# Fitting a nanobody to a helical face of an NYN domain

How does a binder cover greasy side chains without stranding the charges beside them? That is the problem on this helical face of an NYN domain-containing protein from Brassicaceae, where leucine, isoleucine and valine lie among acidic residues and lysines.

Target: MSAFPGDYAAAETGIFWDIEDCKIDVDLNASQVLQNIKLTISRAGHHGTVSIRAYGDMTGHEFPSEGIKLNHFPAGERYARHSKMLEDIIAWSAEHPQPSNLMLIMKDTSPDFIEVVQLLKSKKNYMFHIVQPGSGFGRA

Starting nanobody: EVQLVESGGGVVQPGGSLRLSCVASRIIVRLNIVAWYRQTPGNQRDWLATILPSGSTRYADSVKGRFTVSRDNAKNTVYLQMNSLRPEDTALYYCRDLVGGYWGQGTLVTVSS

Numbering runs sequentially along each chain, not by an antibody scheme. All structures and outcomes here are computed rather than measured, so real binding may differ. Each variant mutates the incumbent, the best nanobody so far.

## 1. Lysine in CDR2

Problem: The binder's Leu52 rests against target Asp112, Glu115 and Val116. With two acids nearby, what does Leu52Lys do?

Solution: The variant is far inferior by the score, and no reliable pose is predicted. Leucine probably supplies a nonpolar fit that an opposite charge cannot replace.

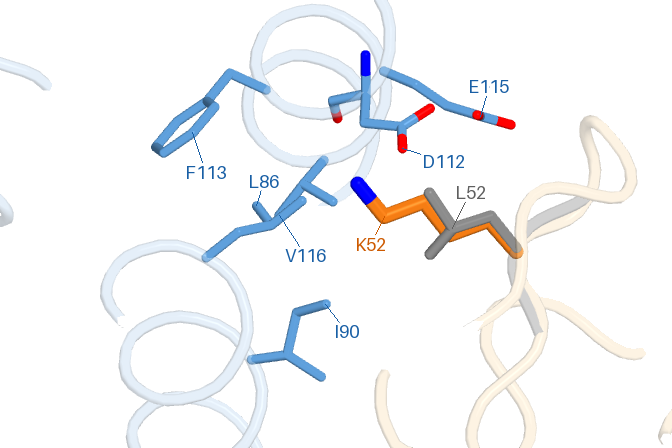
Leu52Lys near Asp112, Glu115 and Val116, with the old side chain gray, the new one orange and target residues blue. These views use one predicted model apiece and draw its polar contacts as dashes; the text follows the consensus of the predictions, so the two can differ.

## 2. Three swaps within chemical families

Problem: Ile33 in CDR1 touches target Ile90 and Leu119, Leu52 lies against Val116, and Arg58 in CDR2 meets Leu86 and forms a salt bridge with Asp112. How does Ile33Val+Leu52Phe+Arg58Lys fare?

Solution: By the score it is far inferior, with no trustworthy placement. Similar chemistry may not make up for altered shape, though no single mutation can be blamed.

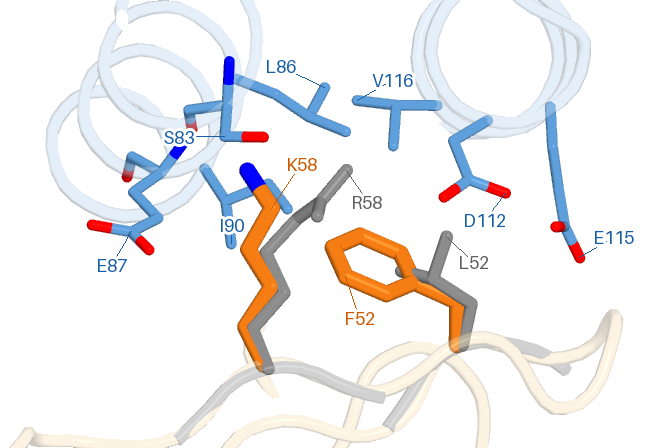
Arg58Lys and Leu52Phe with target residues including Leu86, Asp112 and Val116.

## 3. Serines in CDR1

Problem: Arg30 has no lasting target contact, and Asn32 only grazes target Leu119 and Lys123. What follows from Arg30Ser+Asn32Ser?

Solution: The two designs are about level by the score, so the incumbent stays. Neither serine engages the target, and the old side chains apparently contribute little.

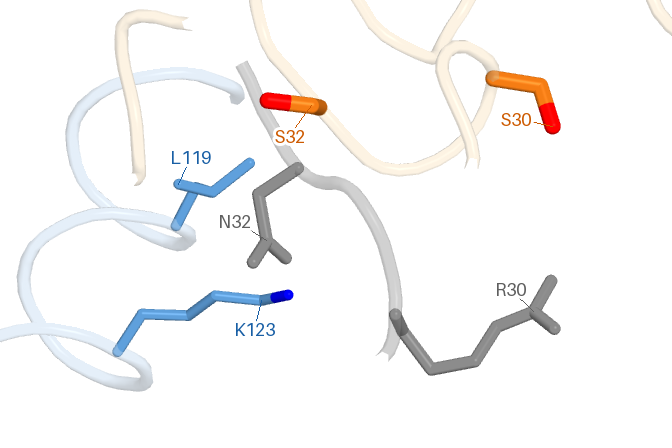
Asn32Ser and Arg30Ser with target Leu119 and Lys123.

## 4. Smaller side chains in two loops

Problem: Beside Leu52, Ser54 hydrogen-bonds to target Glu115, while Val99 in CDR3 leans on target Lys123 and Lys124. What about Leu52Ser+Ser54Ala+Val99Ala?

Solution: The result is far inferior by the score, and its pose is uncertain. Losing nonpolar surface and a hydroxyl together plausibly leaves too little to anchor the loops.

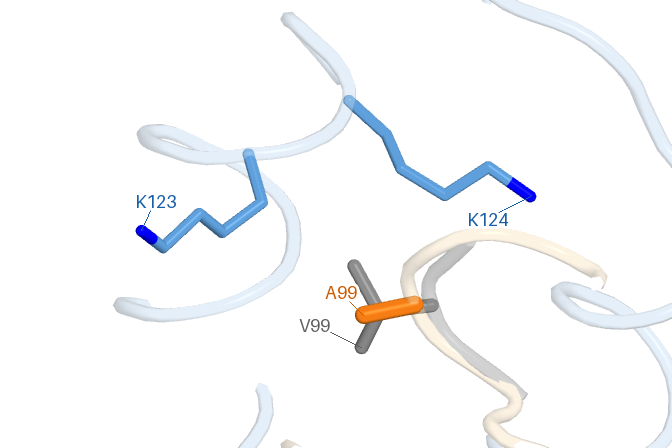
Val99Ala beside target Lys123 and Lys124.

## 5. One mutation in each loop

Problem: Ile33 covers target Ile90 and Leu119, Ser56 hydrogen-bonds to Asp112, and Arg96 pairs with target Glu95. How does Ile33Leu+Ser56Glu+Arg96His compare?

Solution: It proves far inferior by the score and finds no convincing pose. Glu56 would face another acid, and histidine would likely give up the salt bridge, but these effects are not separated.

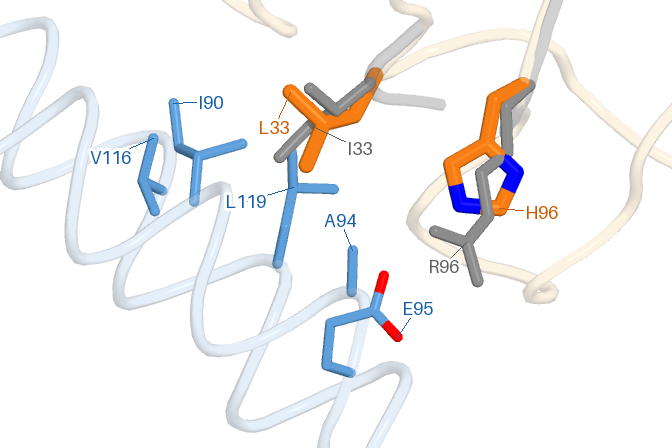
Ile33Leu and Arg96His with target residues including Ile90, Glu95 and Leu119.

## 6. Positions 54, 98 and 99

Problem: Ser54 bonds to target Glu115, Leu98 touches Ile90 and Ala94, and Val99 meets Lys123 and Lys124. What does Ser54Arg+Leu98Val+Val99Pro bring?

Solution: This variant is superior by the score and becomes the incumbent. Arg54 keeps the backbone hydrogen bond and lies against Glu115, Val98 retains only Ile90, and Pro99 adds Leu119. The binder's Asn32 and Ile33 also settle against Leu119 and Val116, respectively. Fuller coverage of the nonpolar patch may explain the gain, which belongs to the set.

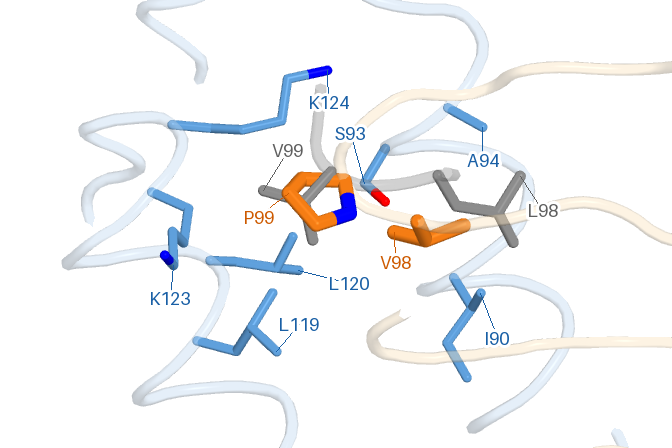
Val99Pro and Leu98Val with target residues including Ile90, Leu119 and Lys123.

## 7. Positions 50, 52 and 98

Problem: Thr50 hydrogen-bonds to target Glu87, Leu52 touches Val116 and its neighboring acids, and Val98 contacts Ile90. Where does Thr50Ile+Leu52Pro+Val98Arg lead?

Solution: It leads to a design far inferior by the score, without a dependable pose. A lost hydroxyl, a constrained backbone and a charge beside Ile90 could each contribute.

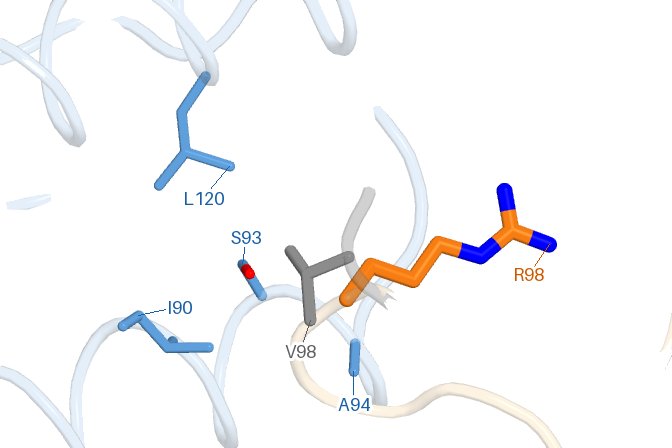
Val98Arg near target Ile90, Ser93, Ala94 and Leu120.

## 8. A threonine and a glycine

Problem: Thr50 bonds to target Glu87, whereas Gly101 in CDR3 just brushes Ala94. What is the effect of Thr50Ala+Gly101Leu?

Solution: The pair is far inferior by the score. Neither new residue holds a contact, the binder's framework Tyr37 and Trp47 lose their hydrogen bonds to Glu87, and the Arg96 salt bridge disappears. Thr50 may support a polar network, although replacing glycine could also distort CDR3.

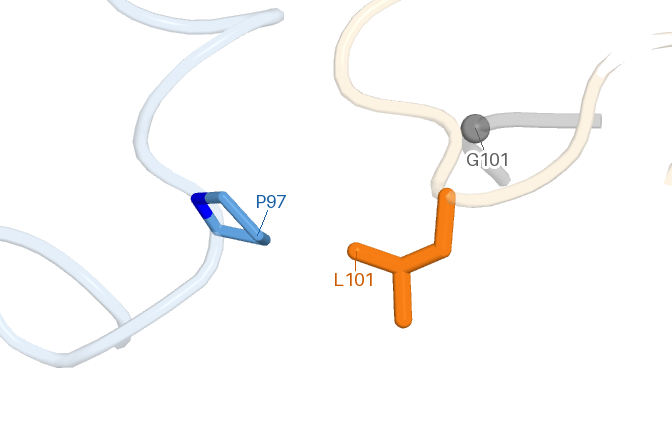
Gly101Leu with target Pro97.

## 9. Positions 33 and 59

Problem: Ile33 now spans target Ile90, Val116 and Leu119, while Tyr59 skims Tyr79. How does Ile33Val+Tyr59Arg rank?

Solution: The variant is inferior by the score. Val33 misses Val116, Arg59 still only skims Tyr79, and the binder's Leu52 loses Glu115. Valine's shorter reach is a possible cause.

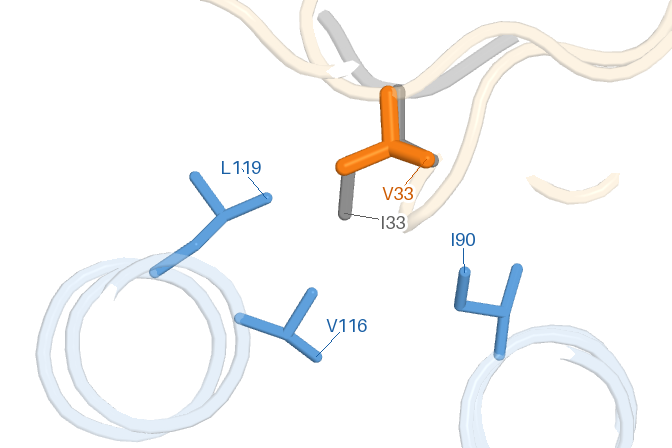
Ile33Val with target Ile90, Val116 and Leu119.

## 10. Valine in CDR2

Problem: Leu52 still contacts target Asp112, Glu115 and Val116. What happens with Leu52Val, one carbon smaller?

Solution: By the score, this lone mutation is far inferior. Val52 keeps both acids but misses Val116. The binder also loses the Thr50 bond to Glu87, the Ser56 bond to Asp112 and Arg58's packing against Asp112. Leucine's length and shape seem to seat the whole loop.

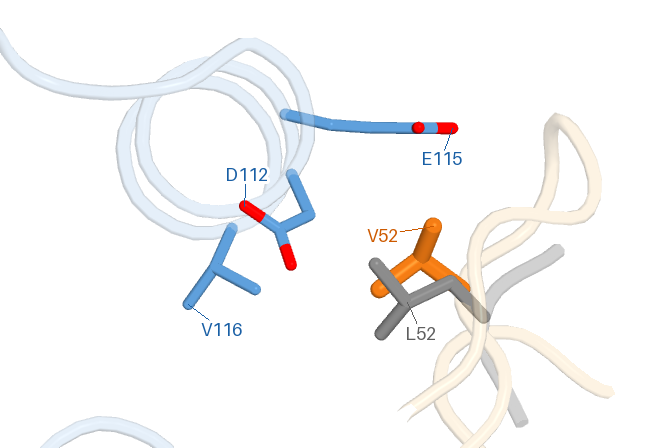
Leu52Val with target Asp112, Glu115 and Val116.

## 11. An acid in CDR1

Problem: The binder's Leu31 makes no persistent contact with the target. Does Leu31Asp matter?

Solution: It does: the variant is superior by the score and takes over as incumbent. Asp31 gains a backbone hydrogen bond with target Lys123, although Asn32 lets go of Leu119 and Arg96 of Ala94. A negative charge probably suits this lysine-bearing edge, even without a modelled salt bridge.

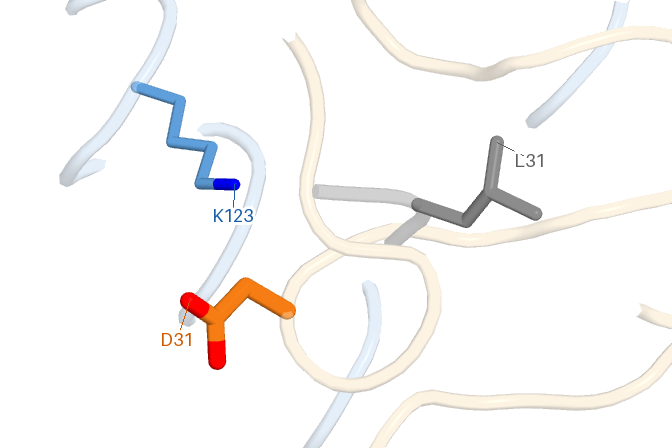
Leu31Asp beside target Lys123.

## 12. Three arginines

Problem: Arg30 has no stable partner, Arg54 lies against target Glu115, and Arg58 hydrogen-bonds to Ser83 and pairs with Asp112. What comes of Arg30Ser+Arg54Ser+Arg58Met?

Solution: The combination is inferior by the score. Ser30 stays free, Ser54 bonds to Glu115, and Met58 shifts to Leu86 and Glu87. CDR3 gains contacts with Ala94 and Lys124, but Trp47 loses its bond to Glu87, and the binder's Tyr59 and Lys64 release Tyr79. Those losses may outweigh the gains.

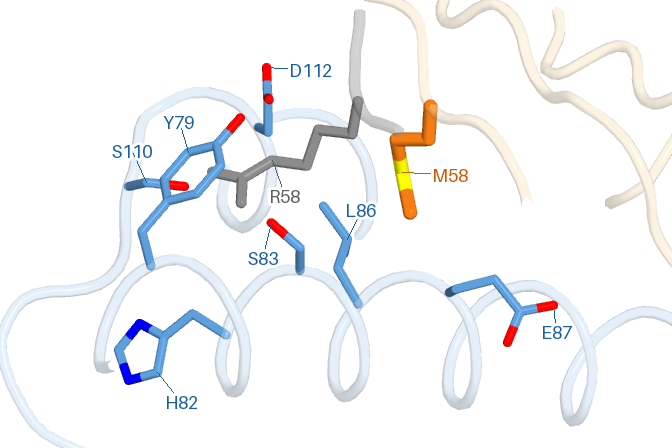
Arg58Met with target residues including Ser83, Leu86, Glu87 and Asp112.

## 13. Position 53

Problem: Pro53 in CDR2 rests on target Glu115. How does Pro53Lys fare next to that acid?

Solution: Lysine is inferior by the score. It touches Glu115 and adds a backbone hydrogen bond there, yet Asp31 loses its bond with Lys123 and Leu52 leaves Val116. Proline's rigidity may help position its neighbors.

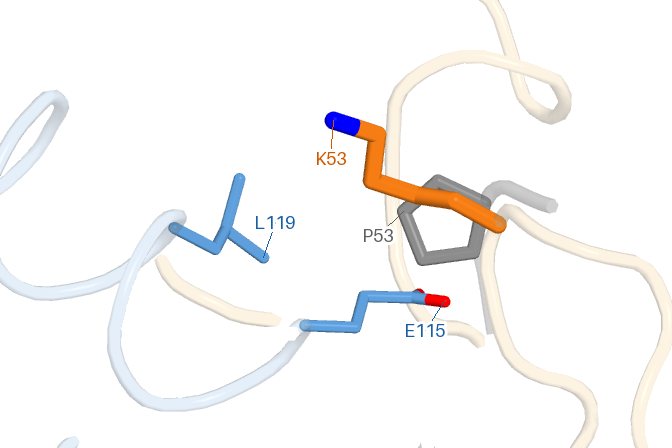
Pro53Lys with target Glu115 and Leu119.

## 14. Two aromatic side chains

Problem: Arg58 engages target Ser83 and Asp112, and Pro99 touches Leu119, Lys123 and Lys124. What does Arg58Phe+Pro99Trp do?

Solution: Superior by the score, this variant is the new incumbent. Phe58 gives up the salt bridge and lies on Ser83 and Leu86. Trp99 keeps proline's partners, adds Ser93, Ala94 and Leu120, and hydrogen-bonds to Ser93 and the Ile90 backbone. Pro53 loses Glu115 and Arg96 loses Glu95. The broad indole, with its polar NH, likely fits between the helices, but neither mutation is tested alone.

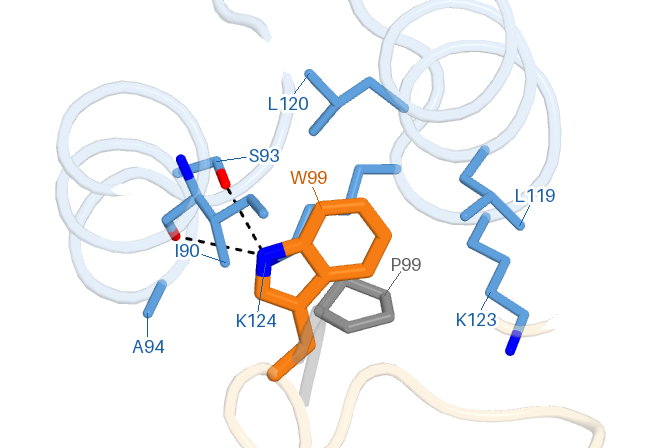
Pro99Trp with target residues including Ile90, Ser93, Leu120 and Lys124.

## 15. Alanine and threonine

Problem: Phe58 covers target Ser83 and Leu86, while Trp99 reaches from Ile90 and Ser93 across to Lys124. How does Phe58Ala+Trp99Thr compare?

Solution: It is far inferior by the score, and the pose moves. Ala58 meets Glu87 and Ile90, and Thr99 retains only Leu119 and Lys123. Despite gains such as an Arg54 salt bridge to Asp112, Asp31 loses Lys123, Ile33 loses Ile90 and Trp47 loses Ser83. The small side chains probably cannot fill the space the rings leave.

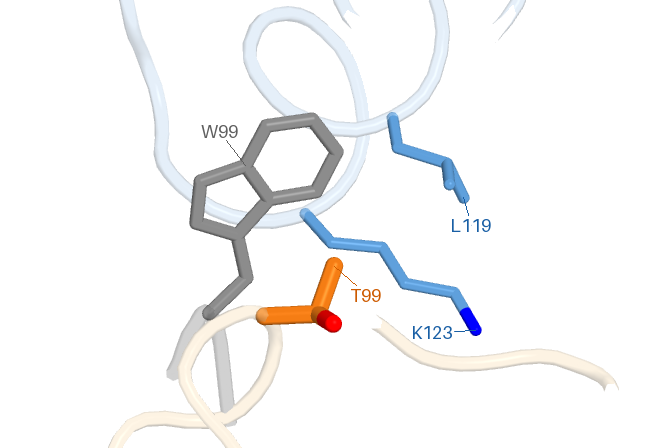
Trp99Thr with target Leu119 and Lys123.

## What this target wants

The best design is variant 14, which carries Leu31Asp+Ser54Arg+Arg58Phe+Leu98Val+Val99Trp relative to the start. It is far superior to the start by the score, and its interface is confidently predicted.

Final nanobody: EVQLVESGGGVVQPGGSLRLSCVASRIIVRDNIVAWYRQTPGNQRDWLATILPRGSTFYADSVKGRFTVSRDNAKNTVYLQMNSLRPEDTALYYCRDVWGGYWGQGTLVTVSS

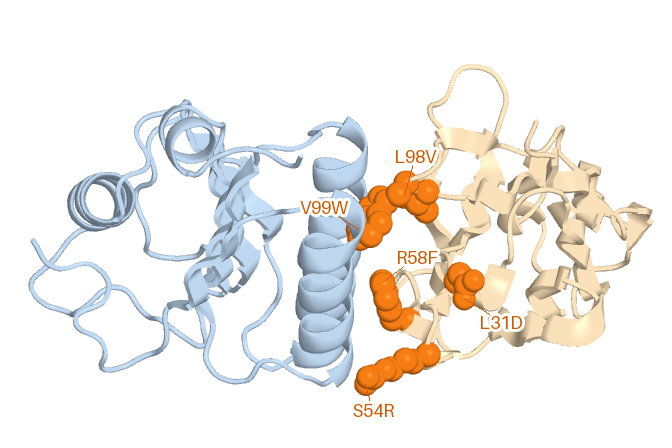
The final complex, with the target pale blue, the binder pale orange and side chains that differ from the start as orange spheres.

The predictions favor a well-fitted nonpolar center: binder Leu52 against target Val116, Ile33 across Ile90 and Leu119, Val98 on Ile90, and a rigid Pro53. As a pair, they favor Phe58 over Ser83 and Leu86 and Trp99 between Ser93 and Leu120.

Around that center, they favor Asp31 near target Lys123 and preserved hydrogen bonds from Thr50 and Trp47 to Glu87, Ser56 to Asp112, and position 54 to Glu115. Binder positions 30 and 32 appear tolerant of serine.

They disfavor shortening Leu52, shrinking positions 58 and 99 together, and placing lysine at 52 or 53 merely because acids are close. On this face, fit appears to count for more than extra charge pairs.